Client: What surface of the co-chaperonin GroES does this nanobody cover? Here is the target: MKAVGKYIIIENLSEEVTTGSGLILTGDDVSKLRYRKSKVVSAGTDVDCVKDGDIIYHDSRAGHKVKLEDNVYGVILEREVVIKM

And the starting design: EVQLVESGGGLVRAGGSLRLSCAASLRTSTSDNYNMGWFRQDPGKEREFVAAINWDSGSTSYPDSVKGRFTISKDNARNAVYLQMNNLKPEDTAVYYCAVDLMFGFANDEYDQWGQGTQVTVSS

Predicted complex (target, then binder):
Amino acid sequence: MKAVGKYIIIENLSEEVTTGSGLILTGDDVSKLRYRKSKVVSAGTDVDCVKDGDIIYHDSRAGHKVKLEDNVYGVILEREVVIKM
Amino acid sequence: EVQLVESGGGLVRAGGSLRLSCAASLRTSTSDNYNMGWFRQDPGKEREFVAAINWDSGSTSYPDSVKGRFTISKDNARNAVYLQMNNLKPEDTAVYYCAVDLMFGFANDEYDQWGQGTQVTVSS
């Protein structure tokens, strides 16, 4: 699959150390306001700052989940990428 | 598509124990970094979080209402999670649901797939 325009498809990292906070994000947990680490699955056709396979931090308060081909991915915009590693 | 099947529910006296099982019938993610959890619900109420485990790290989370009494665990070979429920109380009576969160990390995150539920009834 290939993202189009300024959209970026992301997934969680298999080796990322995950706190349990991602499972029950309720209340005023400060970790909900932090930028989250993820892997680029597909950078959109107009995206310049990252490419497929890059590790990024993105704004967790934006973006959406999408179910594609029996998997669930994150969808963000290029402007929501904060750090490229 | 993930299919989740719960089992192990039933009737038990207060102070007793039950072990719930949840088998996932299909591979659903390109990575192992996803969460599986247990929720419970009484009719007419919102679902209540009970326990969760990250498949990759093994990290677990529980609310105070079940802390020290309930334990979630996983079995990689069987692609299954378990909920050990000890020292059960009448207020633990509910339908228990297994769920999976294949892509977490958004502030408005929700679990992606849910089982049909298994009834747990704790008598006085």
């Amino acid at each position: 699959m290939k993202a189009v325009g300024k959209y970026i498809i992301i997934e969680n990292l298999s080796e990322e150390v995950t706190t349990g906070s991602g499972l029950i994000l309720t209340g005023d947990d400060v970790s909900k306001l932090r930028y989250r680490k993820s892997k680029v699955v597909s950078a959109g056709t107009d995206v310049d700052c990252v490419k497929d396979g890059d590790i990024i931090y993105h704004d967790s308060r934006a973006g959406h989940k999408v179910k594609l081909e029996d998997n669930v991915y994150g969808v963000i915009l290029e402007r929501e990428v904060v750090i490229k590693m | 598509e993930v299919q989740l099947v719960e089992s192990g529910g039933g009737l038990v006296r207060a102070g007793g124990s039950l072990r719930l099982s949840c088998a996932a019938s299909l591979r659903t993610s390109t990575s192992d970094n996803y969460n599986m959890g247990w929720f419970r619900q009484d009719p007419g109420k919102e679902r209540e979080f009970v326990a969760a485990i990250n498949w990759d790290s093994g990290s677990t989370s529980y609310p105070d209402s079940v802390k020290g009494r309930f334990t979630i665990s996983k079995d990689n070979a069987r692609n299954a999670v378990y909920l050990q429920m000890n020292n059960l109380k009448p207020e633990d009576t509910a339908v228990y649901y297994c769920a999976v969160d294949l892509m977490f990390g958004f502030a408005n995150d929700e679990y992606d797939q849910w089982g049909q539920g298994t009834q747990v009834t704790v008598s006085s």

Consultant: It covers several strands and neighboring loops, including the target's Asn12, Lys65 and Val72, mostly through CDR3. Numbering is sequential along each chain, with no antibody scheme. All structures and binding effects here are computed estimates that only experiments could confirm.

Client: Taking each candidate against the incumbent, the best design so far, what does M103H do?

Consultant: Met103 in CDR3 nestles among the target's Ile10, Glu11, Asn12, Lys65, Val72, Tyr73 and Gly74. Histidine ranks far worse, with no reliable placement on the target. A rigid, polar ring probably cannot fit where flexible, hydrophobic methionine does.

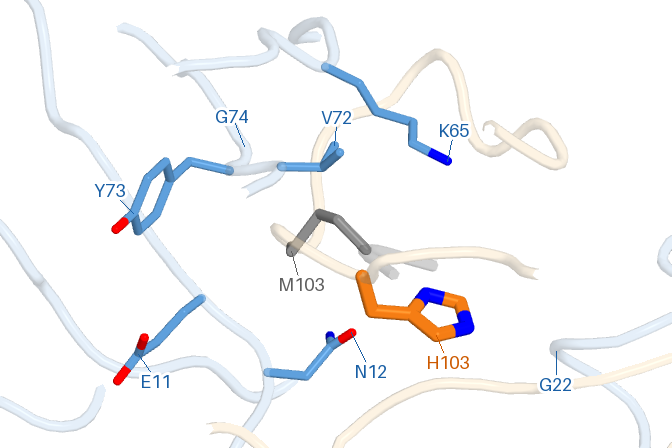
M103H overlaid on the earlier pose near Val72 and Tyr73, with the old side chain gray, the new one orange and target residues blue. Here and below, any dashes link polar atoms that lie close in one sampled model; the discussion ignores those that don't recur across predictions.

Client: What about Y111L?

Consultant: Tyr111 in CDR3 makes no consistent target contact. Leucine is predicted to diminish binding sharply, and the binding mode becomes uncertain. Contacts don't explain this; the ring may support the loop's shape.

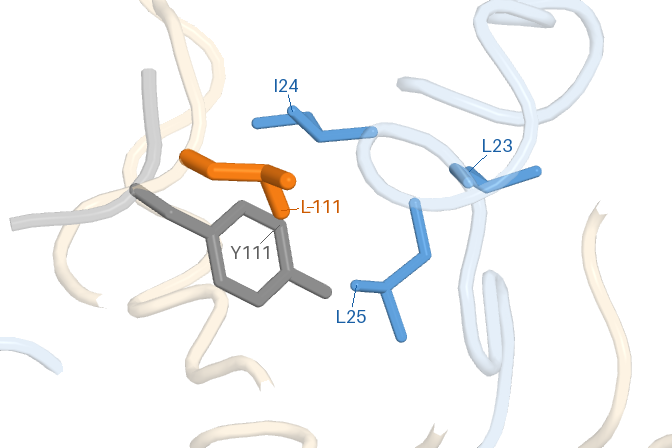
Y111L with the target's Leu23, Ile24 and Leu25.

Client: And D112N?

Consultant: Asp112 in CDR3 forms a salt bridge with the target's Lys65 and lies against Val72. The candidate ranks much lower and has no dependable pose. Asparagine is similar in size but neutral, so the charge likely matters.

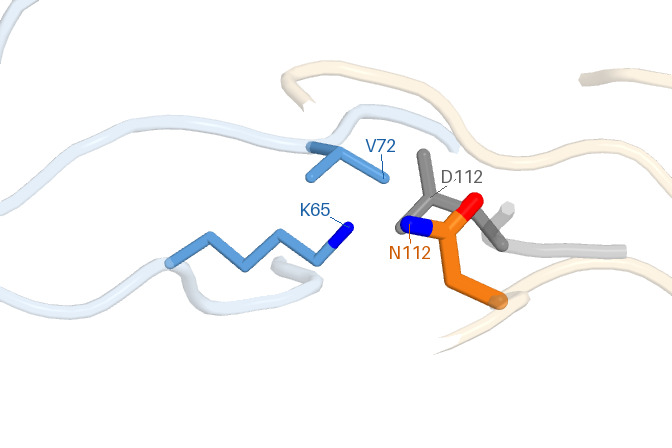
D112N beside the target's Lys65 and Val72.

Client: How does Q113Y fare?

Consultant: Gln113 in CDR3 only grazes the target's Lys67. Tyrosine is expected to enhance affinity, and this candidate becomes the incumbent. Tyr113 rests against Lys67, and the binder's Asp112 gains a backbone hydrogen bond to that lysine. The broad ring plausibly suits lysine's long hydrocarbon stem.

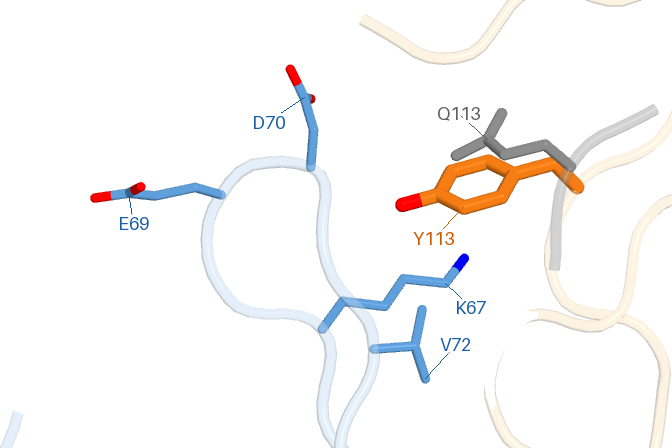
Q113Y with the target's Lys67, Glu69, Asp70 and Val72.

Client: What happens with N35I?

Consultant: In the incumbent, Asn35 in CDR1 hydrogen-bonds to the backbone of the target's Ile24 and touches Leu25. Isoleucine ranks far lower, without a trustworthy pose. Despite the greasy neighbors, this position seems to need an amide's hydrogen bonding.

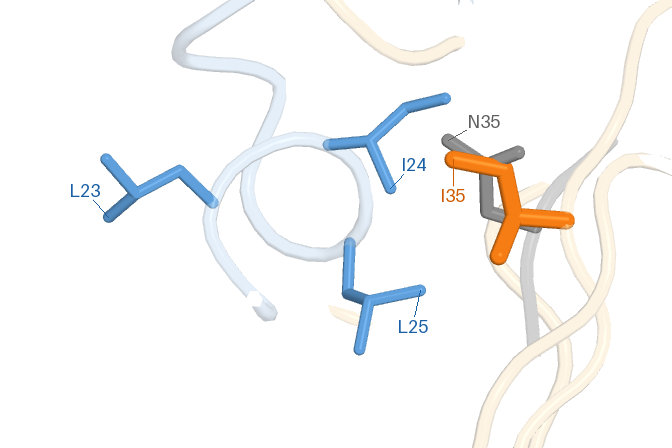
N35I near the target's Leu23, Ile24 and Leu25.

Client: And L102K?

Consultant: Leu102 in CDR3 leans on the target's Val72. With lysine, affinity is expected to be greatly reduced, and no clear pose emerges. It probably trades a hydrophobic contact for a positive charge uncomfortably near the target's Lys65.

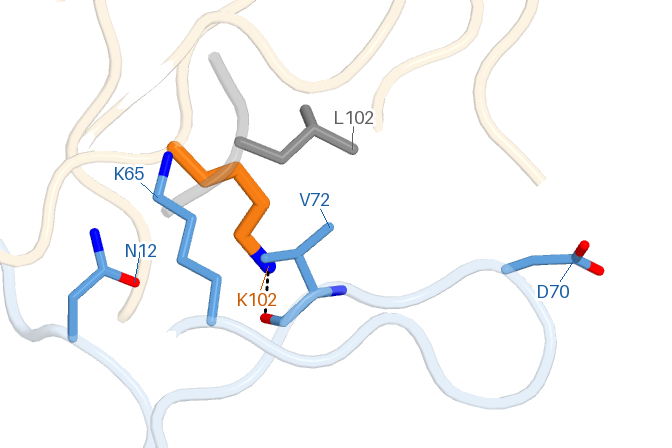
L102K with the target's Asn12, Lys65, Asp70 and Val72.

Client: What does A107L do?

Consultant: Ala107 in CDR3 shares a backbone-to-backbone hydrogen bond with the target's Ser60 and touches Arg61. The replacement ranks worse. Leucine keeps both contacts and reaches the target's Ser31, while the binder's Asn33 gains a backbone hydrogen bond to Asn12. The contacts leave the drop unexplained, though greasy bulk may suit this polar spot poorly.

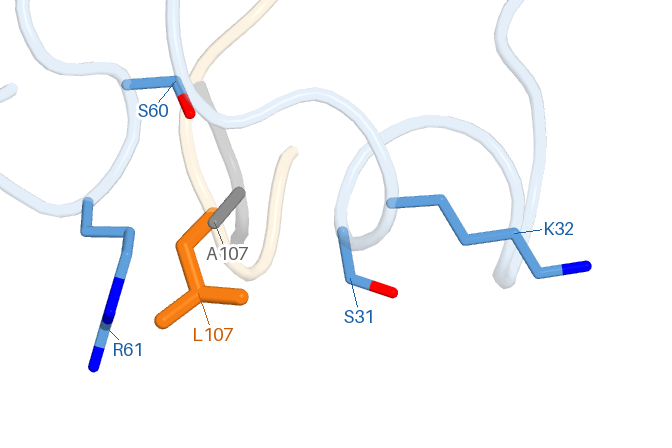
A107L among the target's Ser31, Lys32, Ser60 and Arg61.

Client: How about N108Y?

Consultant: Asn108 in CDR3 has no lasting contact with the target. Tyrosine is predicted to diminish binding. It merely brushes the target's Gly27. Elsewhere, the binder's Ser31, Asn33 and Phe104 gain contacts, but Phe104 loses its backbone hydrogen bond to the target's Asn12. The ring may disturb the loop while adding little itself.

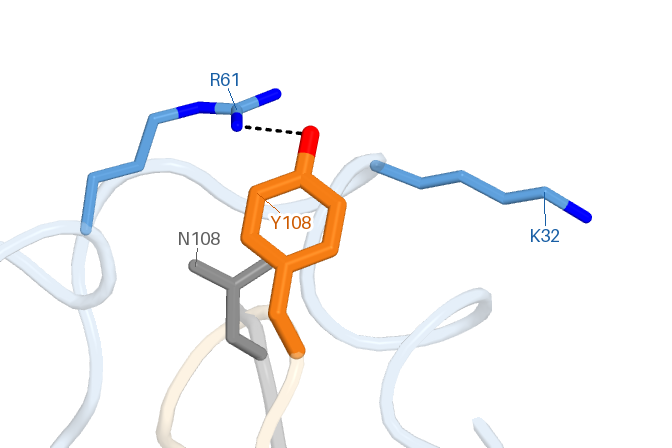
N108Y with the target's Lys32 and Arg61.

Client: And A52Y?

Consultant: Ala52 in CDR2 sits against the target's Leu25. This candidate ranks lower. Tyrosine instead touches the target's Asp28 and hydrogen-bonds to its backbone. The binder's Ser31 gains a hydrogen bond to the target's Asn12, but framework residue Phe49 loses the target's Thr26. The larger side chain may displace this target loop.

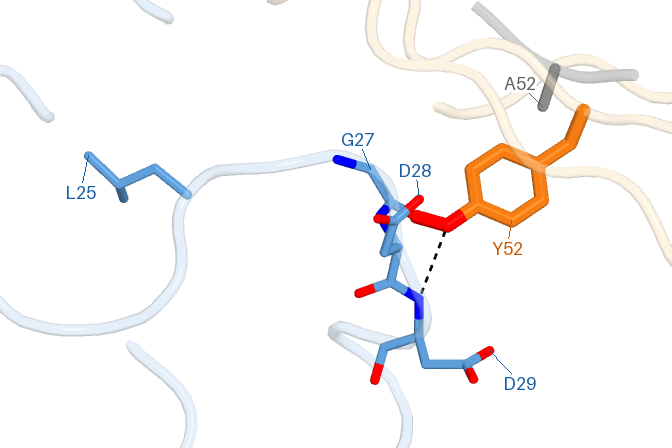
A52Y near the target's Leu25, Gly27, Asp28 and Asp29.

Client: What comes of S59Y/G105Q?

Consultant: Ser59 in CDR2 skims the target's Leu23 and Leu25, while Gly105 in CDR3 skims Ile24, Arg36 and Ser60. Together the replacements are predicted to boost binding, and both join Tyr113 in the new incumbent.

Tyr59 lies against both leucines. Gln105 contacts the target's Asn12 and hydrogen-bonds to Arg36 and the Lys37 backbone. The binder's Asn33 and Leu102 gain backbone hydrogen bonds to Asn12, and Phe106 reaches Ile10, although Met103 loses touch with Asn12. Covering hydrophobic surface and satisfying polar groups could both help; this candidate cannot separate them.

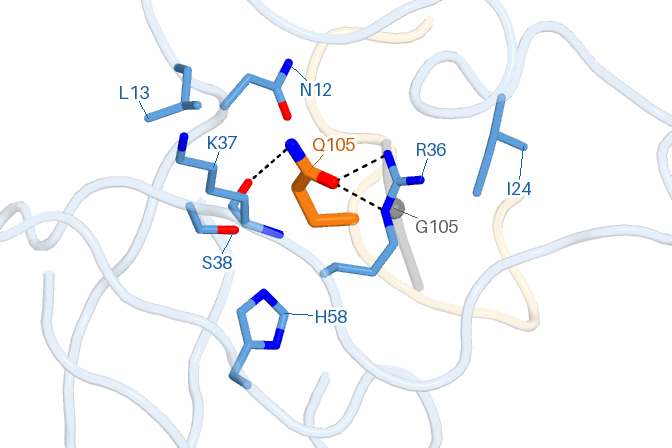
G105Q with the target's Asn12, Arg36, Lys37 and Ser38.

Client: What about D109E?

Consultant: Asp109 in CDR3 makes a salt bridge with the target's Lys65. Glutamate is expected to reduce affinity. It still touches Lys65 but loses the salt bridge, and the binder's Gln105 slips from the target's Asn12. The charge is unchanged, so the extra length probably misplaces it.

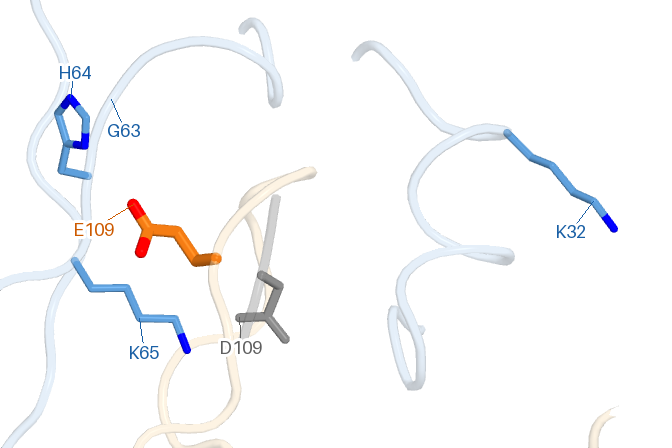
D109E beside the target's Gly63, His64 and Lys65.

Client: And N35K/A107E?

Consultant: The binder's Asn35 holds the target's Ile24 backbone and Leu25, while Ala107 meets Ser60 and Arg61. The pair ranks far worse, and the pose shifts. Glu107 keeps alanine's contacts and adds a salt bridge to Arg61, but Lys35 only grazes the target's Ser31. CDR2 gains contacts from the target's Gly27 to Asp29, while the binder's Met103 and Phe104 lose backbone hydrogen bonds to Lys65 and Asn12, respectively. Losing Asn35 may contribute, as N35I suggests, but neither replacement is tested alone.

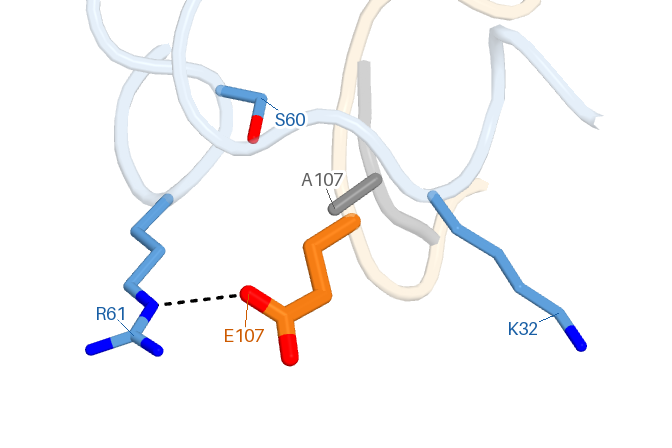
A107E with the target's Lys32, Ser60 and Arg61.

Client: What does Q105G do?

Consultant: Gln105 engages the target's Asn12, Arg36 and Lys37 backbone. Restoring glycine while keeping Tyr59 ranks much worse, leaving the pose unresolved. This isolates glutamine as important in the incumbent, probably through its hydrogen bonds. Earlier designs dock with glycine here, so its effect may depend on Tyr59, whose own benefit remains unproven.

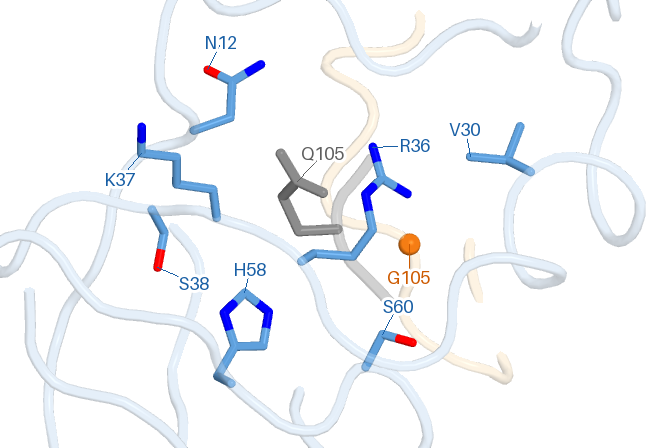
Q105G near the target's Asn12, Arg36, Lys37 and Ser38.

Client: How does R27Y/F106I fare?

Consultant: Arg27 in CDR1 forms a salt bridge with the target's Asp70. Phe106 in CDR3 fills a site lined by the target's Ile10, His58, Ser60, Ala62 through Lys65, Gly74 and Ile76. The combination is predicted to diminish binding severely, with no credible docking. Losing the charge pair, underfilling that site, or both could be responsible.

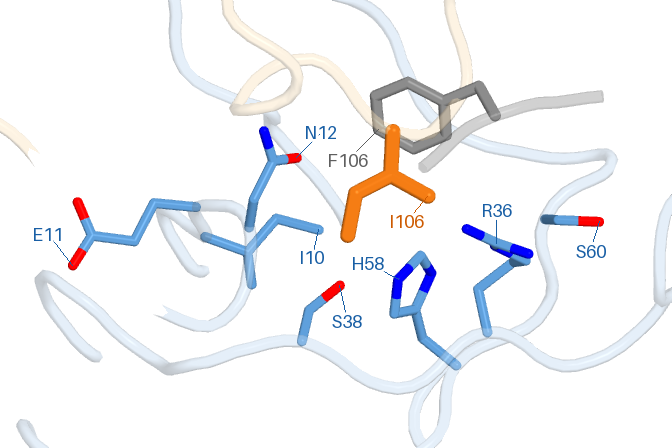
F106I overlaid on the earlier pose, with the target's Ile10, His58 and Ser60.

Client: And E110R?

Consultant: Glu110 in CDR3 hydrogen-bonds through its backbone to the target's Lys65. Arginine ranks far lower. It contacts the target's Ile24 instead. The binder's Asp101 loses its salt bridge to Lys65, Met103 loses its hydrogen bond there, and Asn33 no longer rests against the target's Asn12. Reversing the charge likely disrupts the acidic cluster around that lysine.

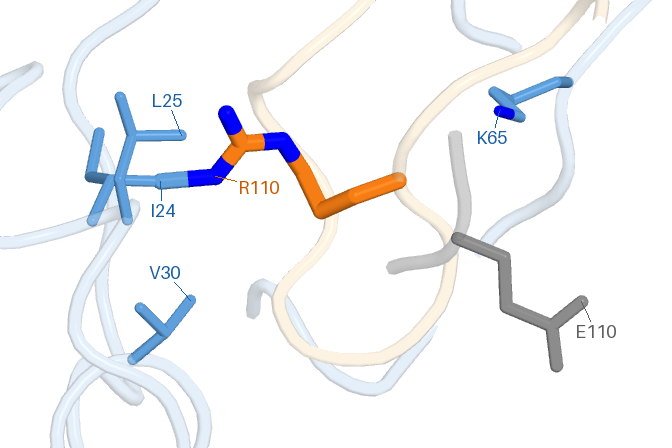
E110R with the target's Ile24, Leu25, Val30 and Lys65.

Client: What about F104Y/A107L?

Consultant: Phe104 in CDR3 lies against the target's Asn12 and makes a backbone hydrogen bond to it, while Ala107 meets Ser60 and Arg61. Affinity is expected to be strongly reduced, and the nanobody finds no convincing position. A107L alone costs less in an earlier incumbent, so tyrosine's added hydroxyl may do further harm, though it is not isolated.

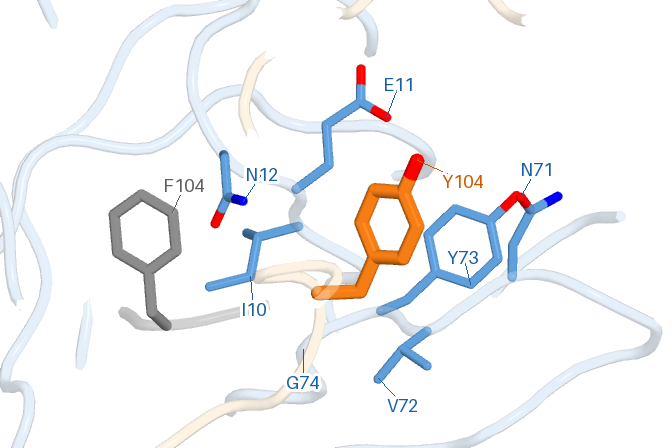
F104Y overlaid on the earlier pose, with the target's Ile10, Glu11 and Asn12.

Client: Which design is best overall?

Consultant: The one carrying S59Y/G105Q/Q113Y. It ranks higher than the start, and its predicted interface is moderately confident. Its sequence is: EVQLVESGGGLVRAGGSLRLSCAASLRTSTSDNYNMGWFRQDPGKEREFVAAINWDSGYTSYPDSVKGRFTISKDNARNAVYLQMNNLKPEDTAVYYCAVDLMFQFANDEYDYWGQGTQVTVSS

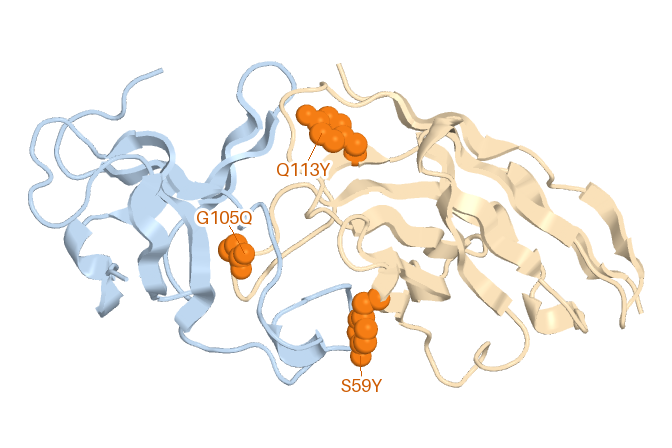
The final complex, target pale blue and binder pale orange, with side chains changed by S59Y/G105Q/Q113Y as orange spheres.

Client: So what does this target want from a binder?

Consultant: The predictions favor a CDR3 that surrounds the target's Lys65 with acidic residues: Asp101, Asp109, Glu110 and Asp112, with short aspartate preferred at 109. They favor hydrophobic Leu102 and flexible Met103 by the target's Val72, and hydrogen-bonding amides at binder positions 35 and 105, facing the target's Ile24 backbone and Arg36. Tyrosine suits position 113, against the target's Lys67, and is worth keeping at 111. The binder's Arg27, Tyr59, Phe104 and Phe106 also carry the modelled interface, though they are only tested in paired replacements.

The predictions discourage positive charge at binder positions 102 and 110, neutralizing Asp112, and bulky replacements at 52, 107 and 108. A new contact seems a poor trade when it loosens the binder's hold on the target's Asn12 or Lys65.